Sequence changes in a minibinder for a Luteibacter transglycosylase domain protein

The target was a transglycosylase SLT domain-containing protein from Luteibacter.

Target sequence: MLNAIVDYGFSLGVPEETIAIVAVTAYQESSFGDQLTNNSSSALGVFQFTIGTWEKYGHLNRENFADQLVVMYERIQYFRERYSIHLSEGKIAGTMTFPEYAYASHKQGPYDPRGIEGNAETQKALTGFRDKWIILSFHVE

Starting binder sequence: MKEIPKPELVDDNKALLRKEDKSIVLDFSSDPKTARPANKPEVKAPLVRIGEDTYLALVDDDEFKGLFDEILGQ

All structures and outcomes described here are computational predictions, and none was measured experimentally.

The first design introduced L56Y and F68Y into the binder and was predicted to bind far worse than the parent sequence, here the starting binder. Leu56 had rested against target Val24 and Ile135, and Phe68 against target Ile134 and Leu136. The variant could not be placed reliably on the target, perhaps because these nonpolar sites accommodated tyrosine hydroxyl groups poorly.

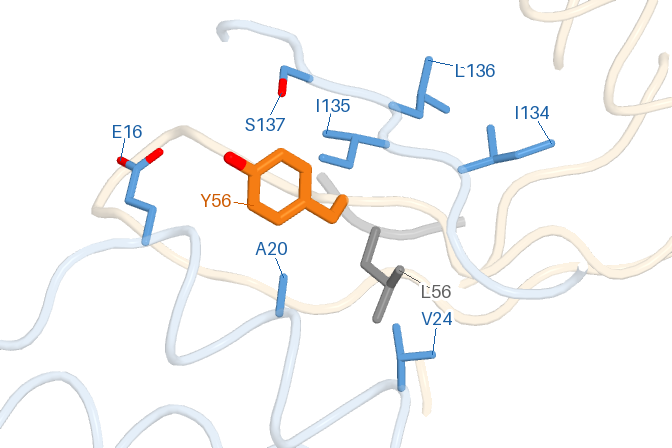
The L56Y mutation near target Val24 and Ile135, with the old side chain in gray, the new one in orange and target residues in blue. Dashes in these pictures mark polar contacts in a single prediction; the text goes by what most predictions agree on, which may be fewer bonds.

The binder carrying A57L and F68L showed a predicted gain in affinity. Strand residue 57 kept its backbone hydrogen bonding to target Ile134, and the longer leucine also reached target Leu136, while helix residue 68 largely withdrew from both. The strand may have taken over some nonpolar packing from the helix. This design became the parent sequence.

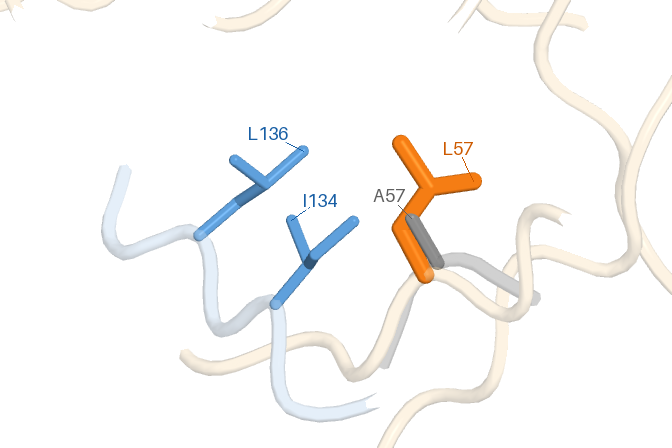
The A57L mutation beside target Ile134 and Leu136.

A design bearing L47S, G51L, D60L and K65N was expected to hold the target far less well than the parent sequence. The original residues had only grazed the target, and the variant had no dependable bound structure. Contacts did not explain the loss, although replacing a loop glycine or a nonpolar strand residue can disturb a binder's own fold.

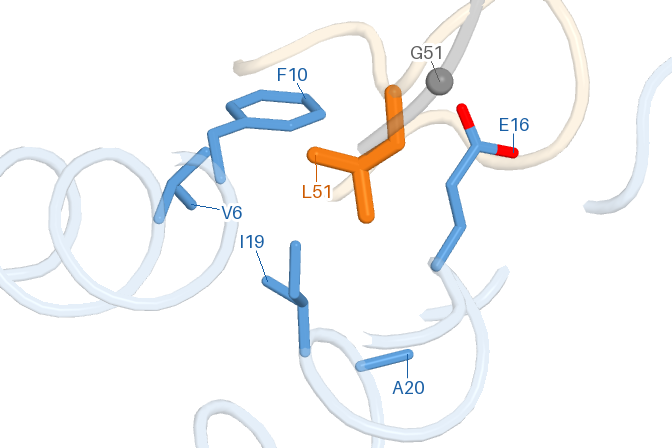
The G51L mutation near target Phe10 and Glu16.

The L26D, Y55M variant was predicted to bind much less strongly, and no convincing complex was modelled. Binder Leu26 and Tyr55 had both lain against target Phe138. A carboxylate beside that ring would be unfavorable, and methionine lacks the flat face of tyrosine, so either mutation could have contributed.

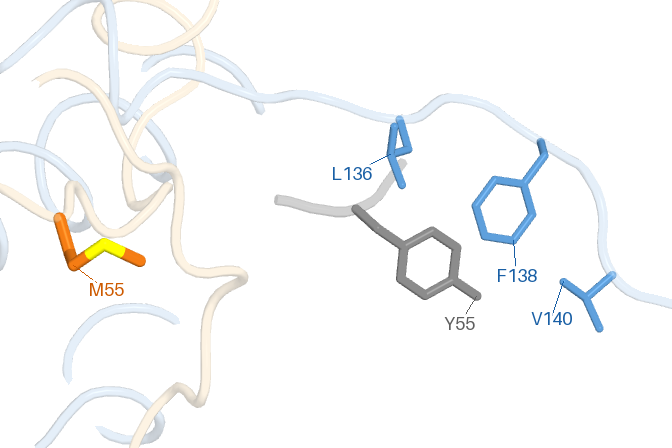
The Y55M mutation near target Leu136, Phe138 and Val140, with the variant superimposed on the earlier design's pose.

Together, D53N, L56Y, D60S and L72M were expected to be highly detrimental to binding. Binder Asp53 had hydrogen-bonded to target His139, Asp60 had brushed target Tyr27, and Leu72 had contacted target Leu136. Once again a design containing Tyr56 had no reliable placement, suggesting, without proving, that the site at target Val24 and Ile135 was too tight for it.

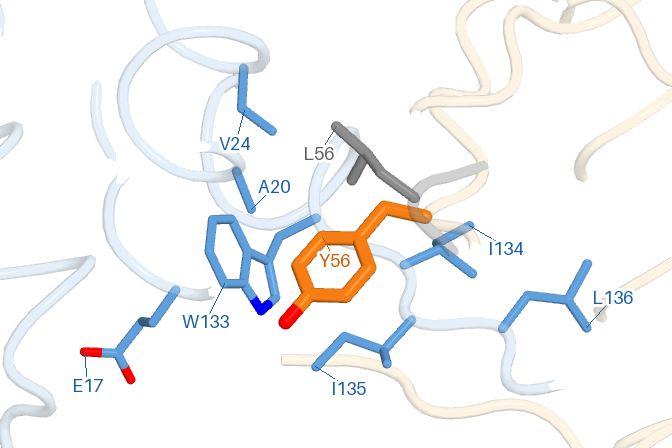
The L56Y mutation near target Ala20, Val24 and Ile135.

Next to the parent sequence, the D53S, T54A, Y55M, L57I variant was predicted to bind worse. Binder Ser53 lost the hydrogen bond to target His139, Ala54 lost that to target Glu16, and Ile57 no longer reached target Leu136. Met55 still touched target Phe138, although binder Pro7, Leu26 and Phe28 left it. Because a complex formed with Met55 present, L26D became the likelier cause of the earlier collapse.

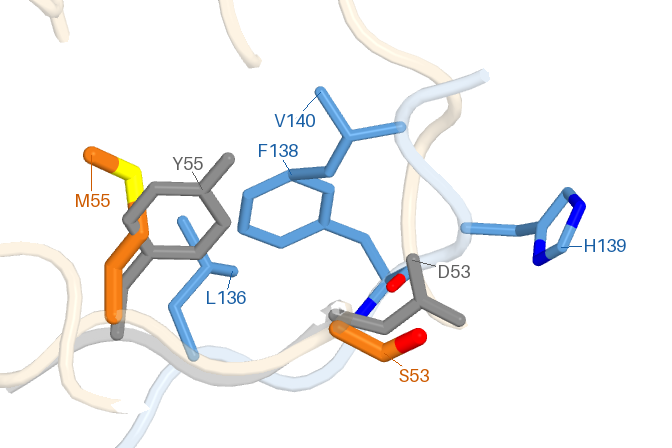
The D53S and Y55M mutations beside target Phe138 and His139.

With K6N and Y55F, the binder showed a computed gain in affinity. Loop residue 6 made no lasting contact in either form. Phe55 preserved the backbone pairing with target Leu136 and the contact with Phe138, and additionally reached target Val140. Removing the hydroxyl plausibly suited the ring to this hydrophobic patch. Both mutations were carried into a new parent sequence.

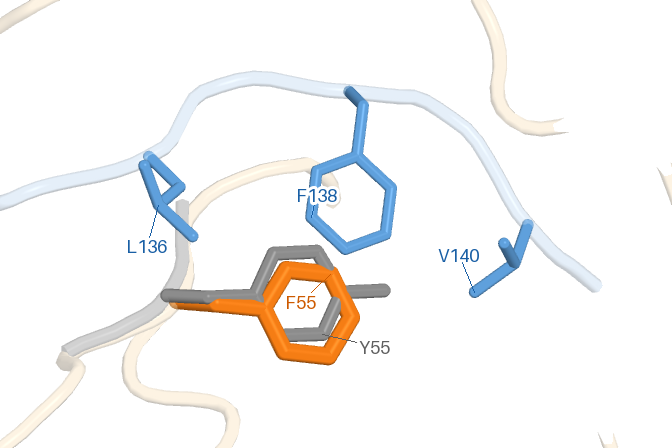
The Y55F mutation beside target Leu136, Phe138 and Val140.

The binder bearing the reversions F55Y and L57A was predicted to adhere less well than the parent sequence. Tyr55 gave up the contact with target Val140, consistent with a preference for phenylalanine. Ala57 still touched target Leu136 and regained Ile134, so its share of the loss was unclear.

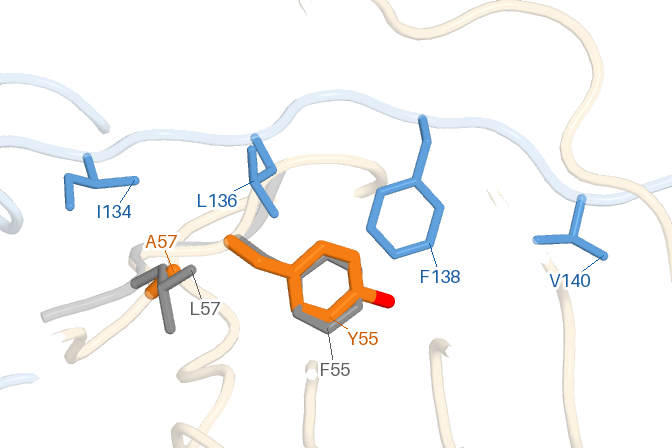
The F55Y and L57A mutations near target Ile134, Leu136, Phe138 and Val140.

The P7A, L68V variant was expected to bind about as strongly as the parent sequence, which was retained. Binder Ala7 stayed against target Phe138 and, having the amide hydrogen that proline lacks, could pair more freely, forming backbone hydrogen bonds with target His139 and Glu141. Val68 met target Ile134 as leucine had. The added bonds brought no evident net benefit.

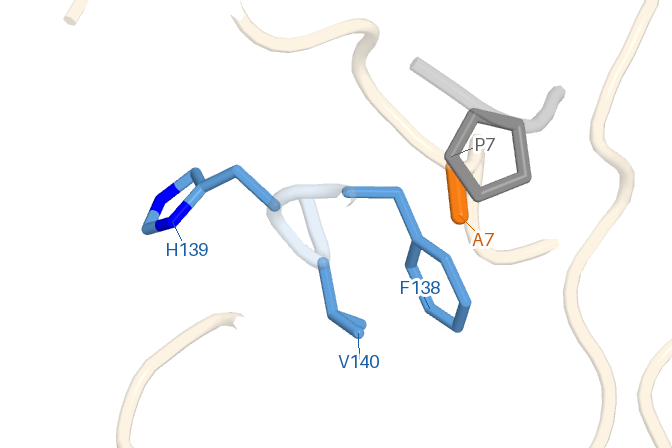
The P7A mutation beside target Phe138, His139 and Val140.

The combination of D53L and L68W was predicted to be very damaging to binding. Binder Leu53 exchanged the hydrogen bond to target His139 for nonpolar contacts with Phe138 and Val140, while Phe55 lost its contact with that valine. Trp68 spread across target Ile134 and Leu136. The extra hydrophobic bulk apparently did not compensate for the lost interactions, or itself caused crowding.

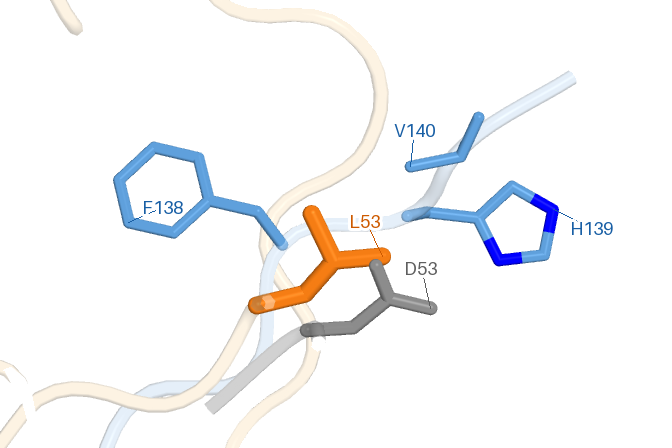
The D53L mutation beside target Phe138, His139 and Val140.

Compared with the parent sequence, the L17V, L57I variant was modelled as a weaker binder. Residue 17 had no persistent target contact, and Ile57 made the same contacts as leucine. Elsewhere, binder Leu26 left target Phe138. The mutated residues' contacts offered no explanation, although isoleucine, which branches closer to the backbone, may have fitted differently.

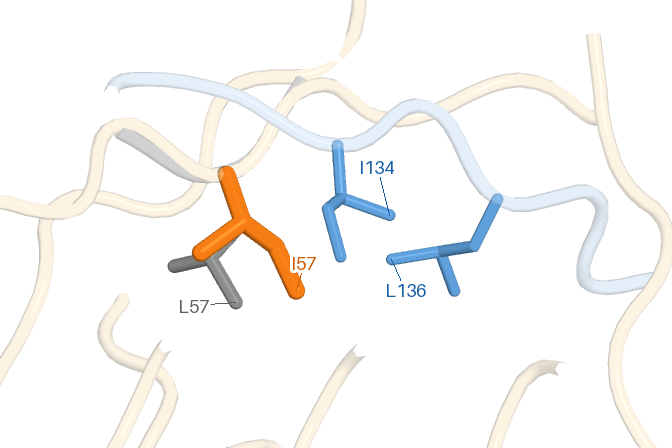
The L57I mutation beside target Ile134 and Leu136.

The binder carrying F55L and D60L showed a large predicted loss of affinity. Leu55 no longer reached target Val140, and loop residue 60 forfeited a salt bridge to target Lys132 while remaining against Tyr27. Binder Asp53 also lost its hold on target His139. Leucine may have been too small to replace the ring at position 55, but the two mutations were not separated.

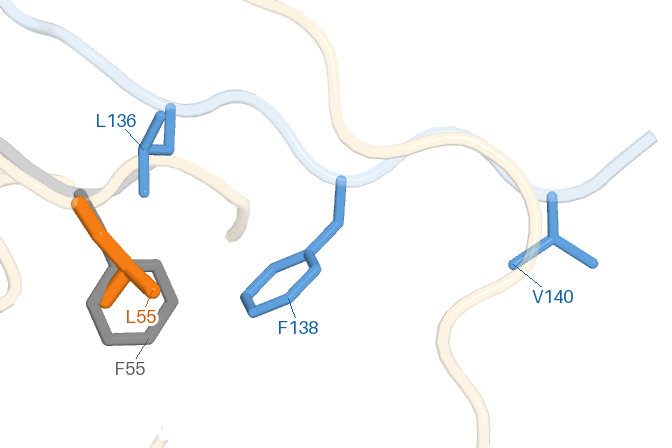
The F55L mutation beside target Leu136, Phe138 and Val140.

A design bearing P7I, F55M, L57M and K65H was expected to bind less tightly than the parent sequence. Binder Ile7 gained backbone pairing with target Ser137, Met57 touched target Ile134 and Leu136, and His65 hydrogen-bonded to the backbone of target Asp131. However, Met55 missed target Val140 and Asp53 again lost target His139, losses that may have outweighed the additions.

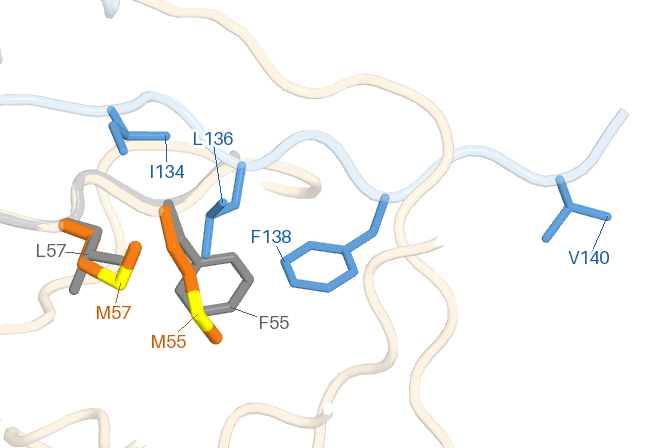
The F55M and L57M mutations near target Ile134, Leu136, Phe138 and Val140.

The K33P, P37S, L47I, D60G variant was predicted to bind more strongly. Residues 33 and 37 made no stable target contact, and residue 47 only skimmed target Leu136. Gly60 traded the salt bridge with target Lys132 for a backbone hydrogen bond to Tyr27, perhaps helped by the flexibility of glycine. Binder Met1 also settled against target Glu100 and Arg130. No mutation could be credited alone, and all four entered the parent sequence.

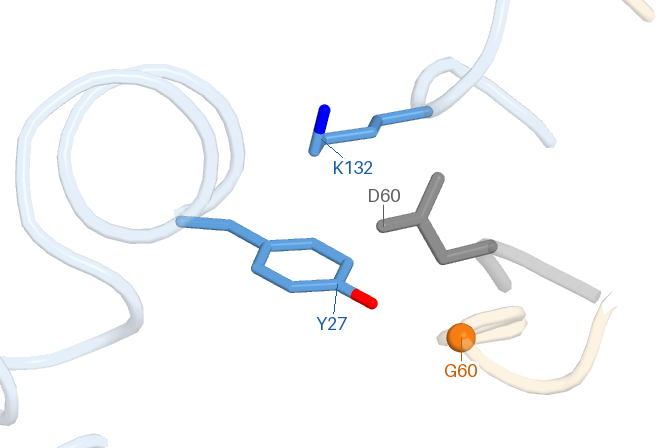
The D60G mutation beside target Tyr27 and Lys132.

Relative to this parent sequence, E52R and V59G were expected to be detrimental to binding. Loop residue 52 was in only marginal contact with target Glu16, whichever charge it carried. Gly59 lost both the packing on target Ile134 and the backbone hydrogen bond to Tyr27, suggesting that valine had helped anchor the end of the strand.

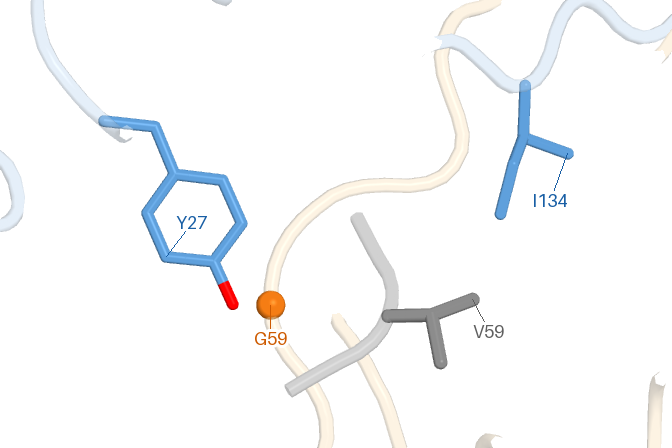
The V59G mutation beside target Tyr27 and Ile134.

The E3I, L57V variant was predicted to bind far worse than the parent sequence. Binder Ile3 could not keep the glutamate's hydrogen bond to target Trp133, and Met1 left target Glu100 and Arg130. The shorter Val57 shifted its packing from target Ile134 to Leu136. Displacement of the binder's N-terminus may have accounted for part of the loss.

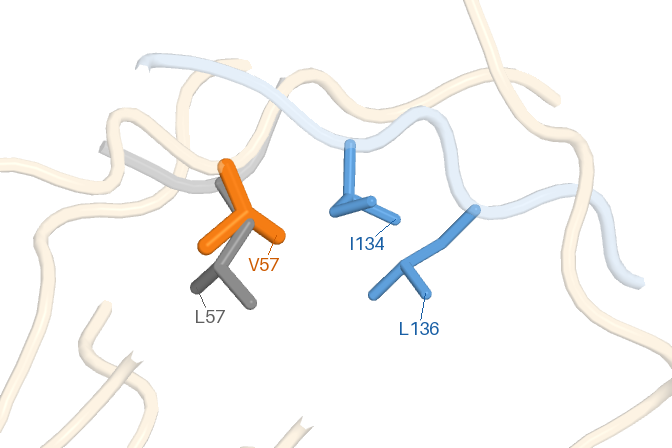
The L57V mutation beside target Ile134 and Leu136.

A binder carrying P7F, R49K, F55Y and V59I showed a steep drop in computed affinity. Phe7 remained on target Phe138, Lys49 remained peripheral, and Ile59 replaced the hydrogen bond to target Tyr27 with backbone pairing to Lys132. Tyr55 lost side-chain contact with target Leu136 and Val140, and Met1 again left target Arg130. The result was consistent with tyrosine fitting less well at position 55, although other mutations could have contributed.

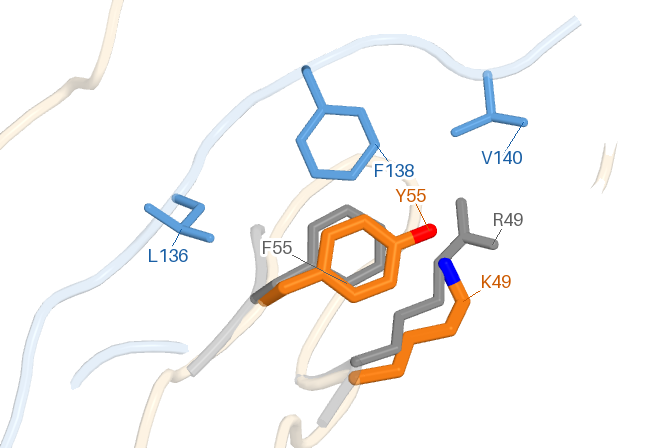
The F55Y and R49K mutations, with target Leu136, Phe138 and Val140.

The binder bearing R49K and T54K was predicted to hold the target better than the parent sequence. Lys49, like arginine, scarcely touched target Val6 and Phe10. Lys54 stayed against target Glu16 but now hydrogen-bonded to Ser137, and binder Asn6 gained hydrogen bonds to the backbone of target His139 and Val140. A long, positive side chain plausibly suited this polar site beside a glutamate. This design became the parent sequence.

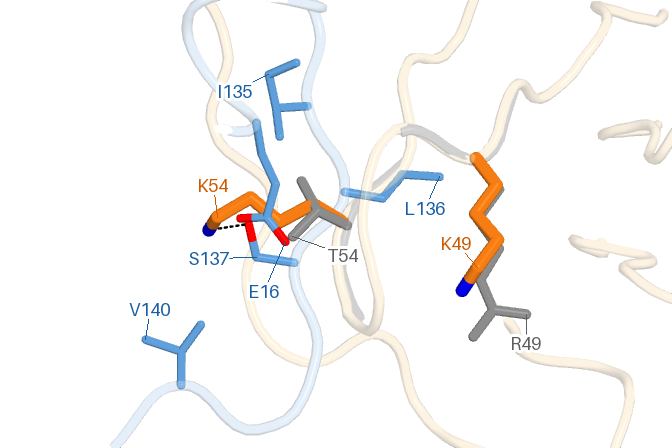
The T54K and R49K mutations, with target Glu16 and Ser137.

The K2E, G51H variant was expected to bind much less strongly. Binder Glu2 kept its backbone pairing with target Ile135 but lost that with Trp133, along with the packing on Ile134. His51 pressed against target Glu16, while binder Pro5 and Asn6 lost interactions with target Val140. Both a loosened N-terminal strand and the loss of a loop glycine may have mattered.

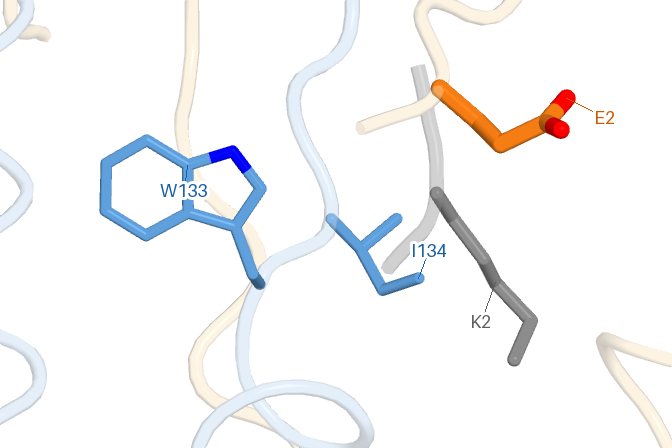
The K2E mutation beside target Trp133 and Ile134.

The best design overall combined K6N, K33P, P37S, L47I, R49K, T54K, Y55F, A57L, D60G and F68L. It had a confidently modelled interface and was predicted to bind far better than the starting binder.

Final binder sequence: MKEIPNPELVDDNKALLRKEDKSIVLDFSSDPPTARSANKPEVKAPIVKIGEDKFLLLVGDDEFKGLLDEILGQ

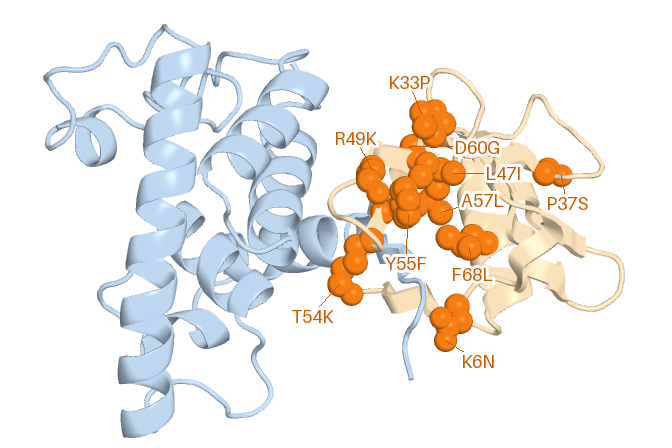
The final complex, with the target in pale blue, the binder in pale orange and side chains that differ from the start as orange spheres.

The predictions favored a binder that paired its backbone with the target segment from Trp133 to Phe138, using residues 2, 4 and 6 in one stretch and 53, 55 and 57 in another. Nonpolar side chains covered this segment and its neighbors: Phe55 on target Leu136 and Phe138, Leu57 and Val59 on Ile134, and Leu56 on Val24 and Ile135, with Pro7, Leu26 and Phe28 adding further packing. At the margins, the favored groups were Glu3 for target Trp133, Asp53 for His139, Lys54 for Glu16 and Ser137, and the backbone of residue 59 for Tyr27, followed by Gly60.

The predictions argued against replacing Phe55 or Leu57, and against tyrosine at position 56, aspartate at 26, glycine at 59, bulky residues at 51, or loss of Lys2, Glu3 or Asp53. Since every design combined mutations, these remained inferences. Added contacts alone did not ensure better predicted binding.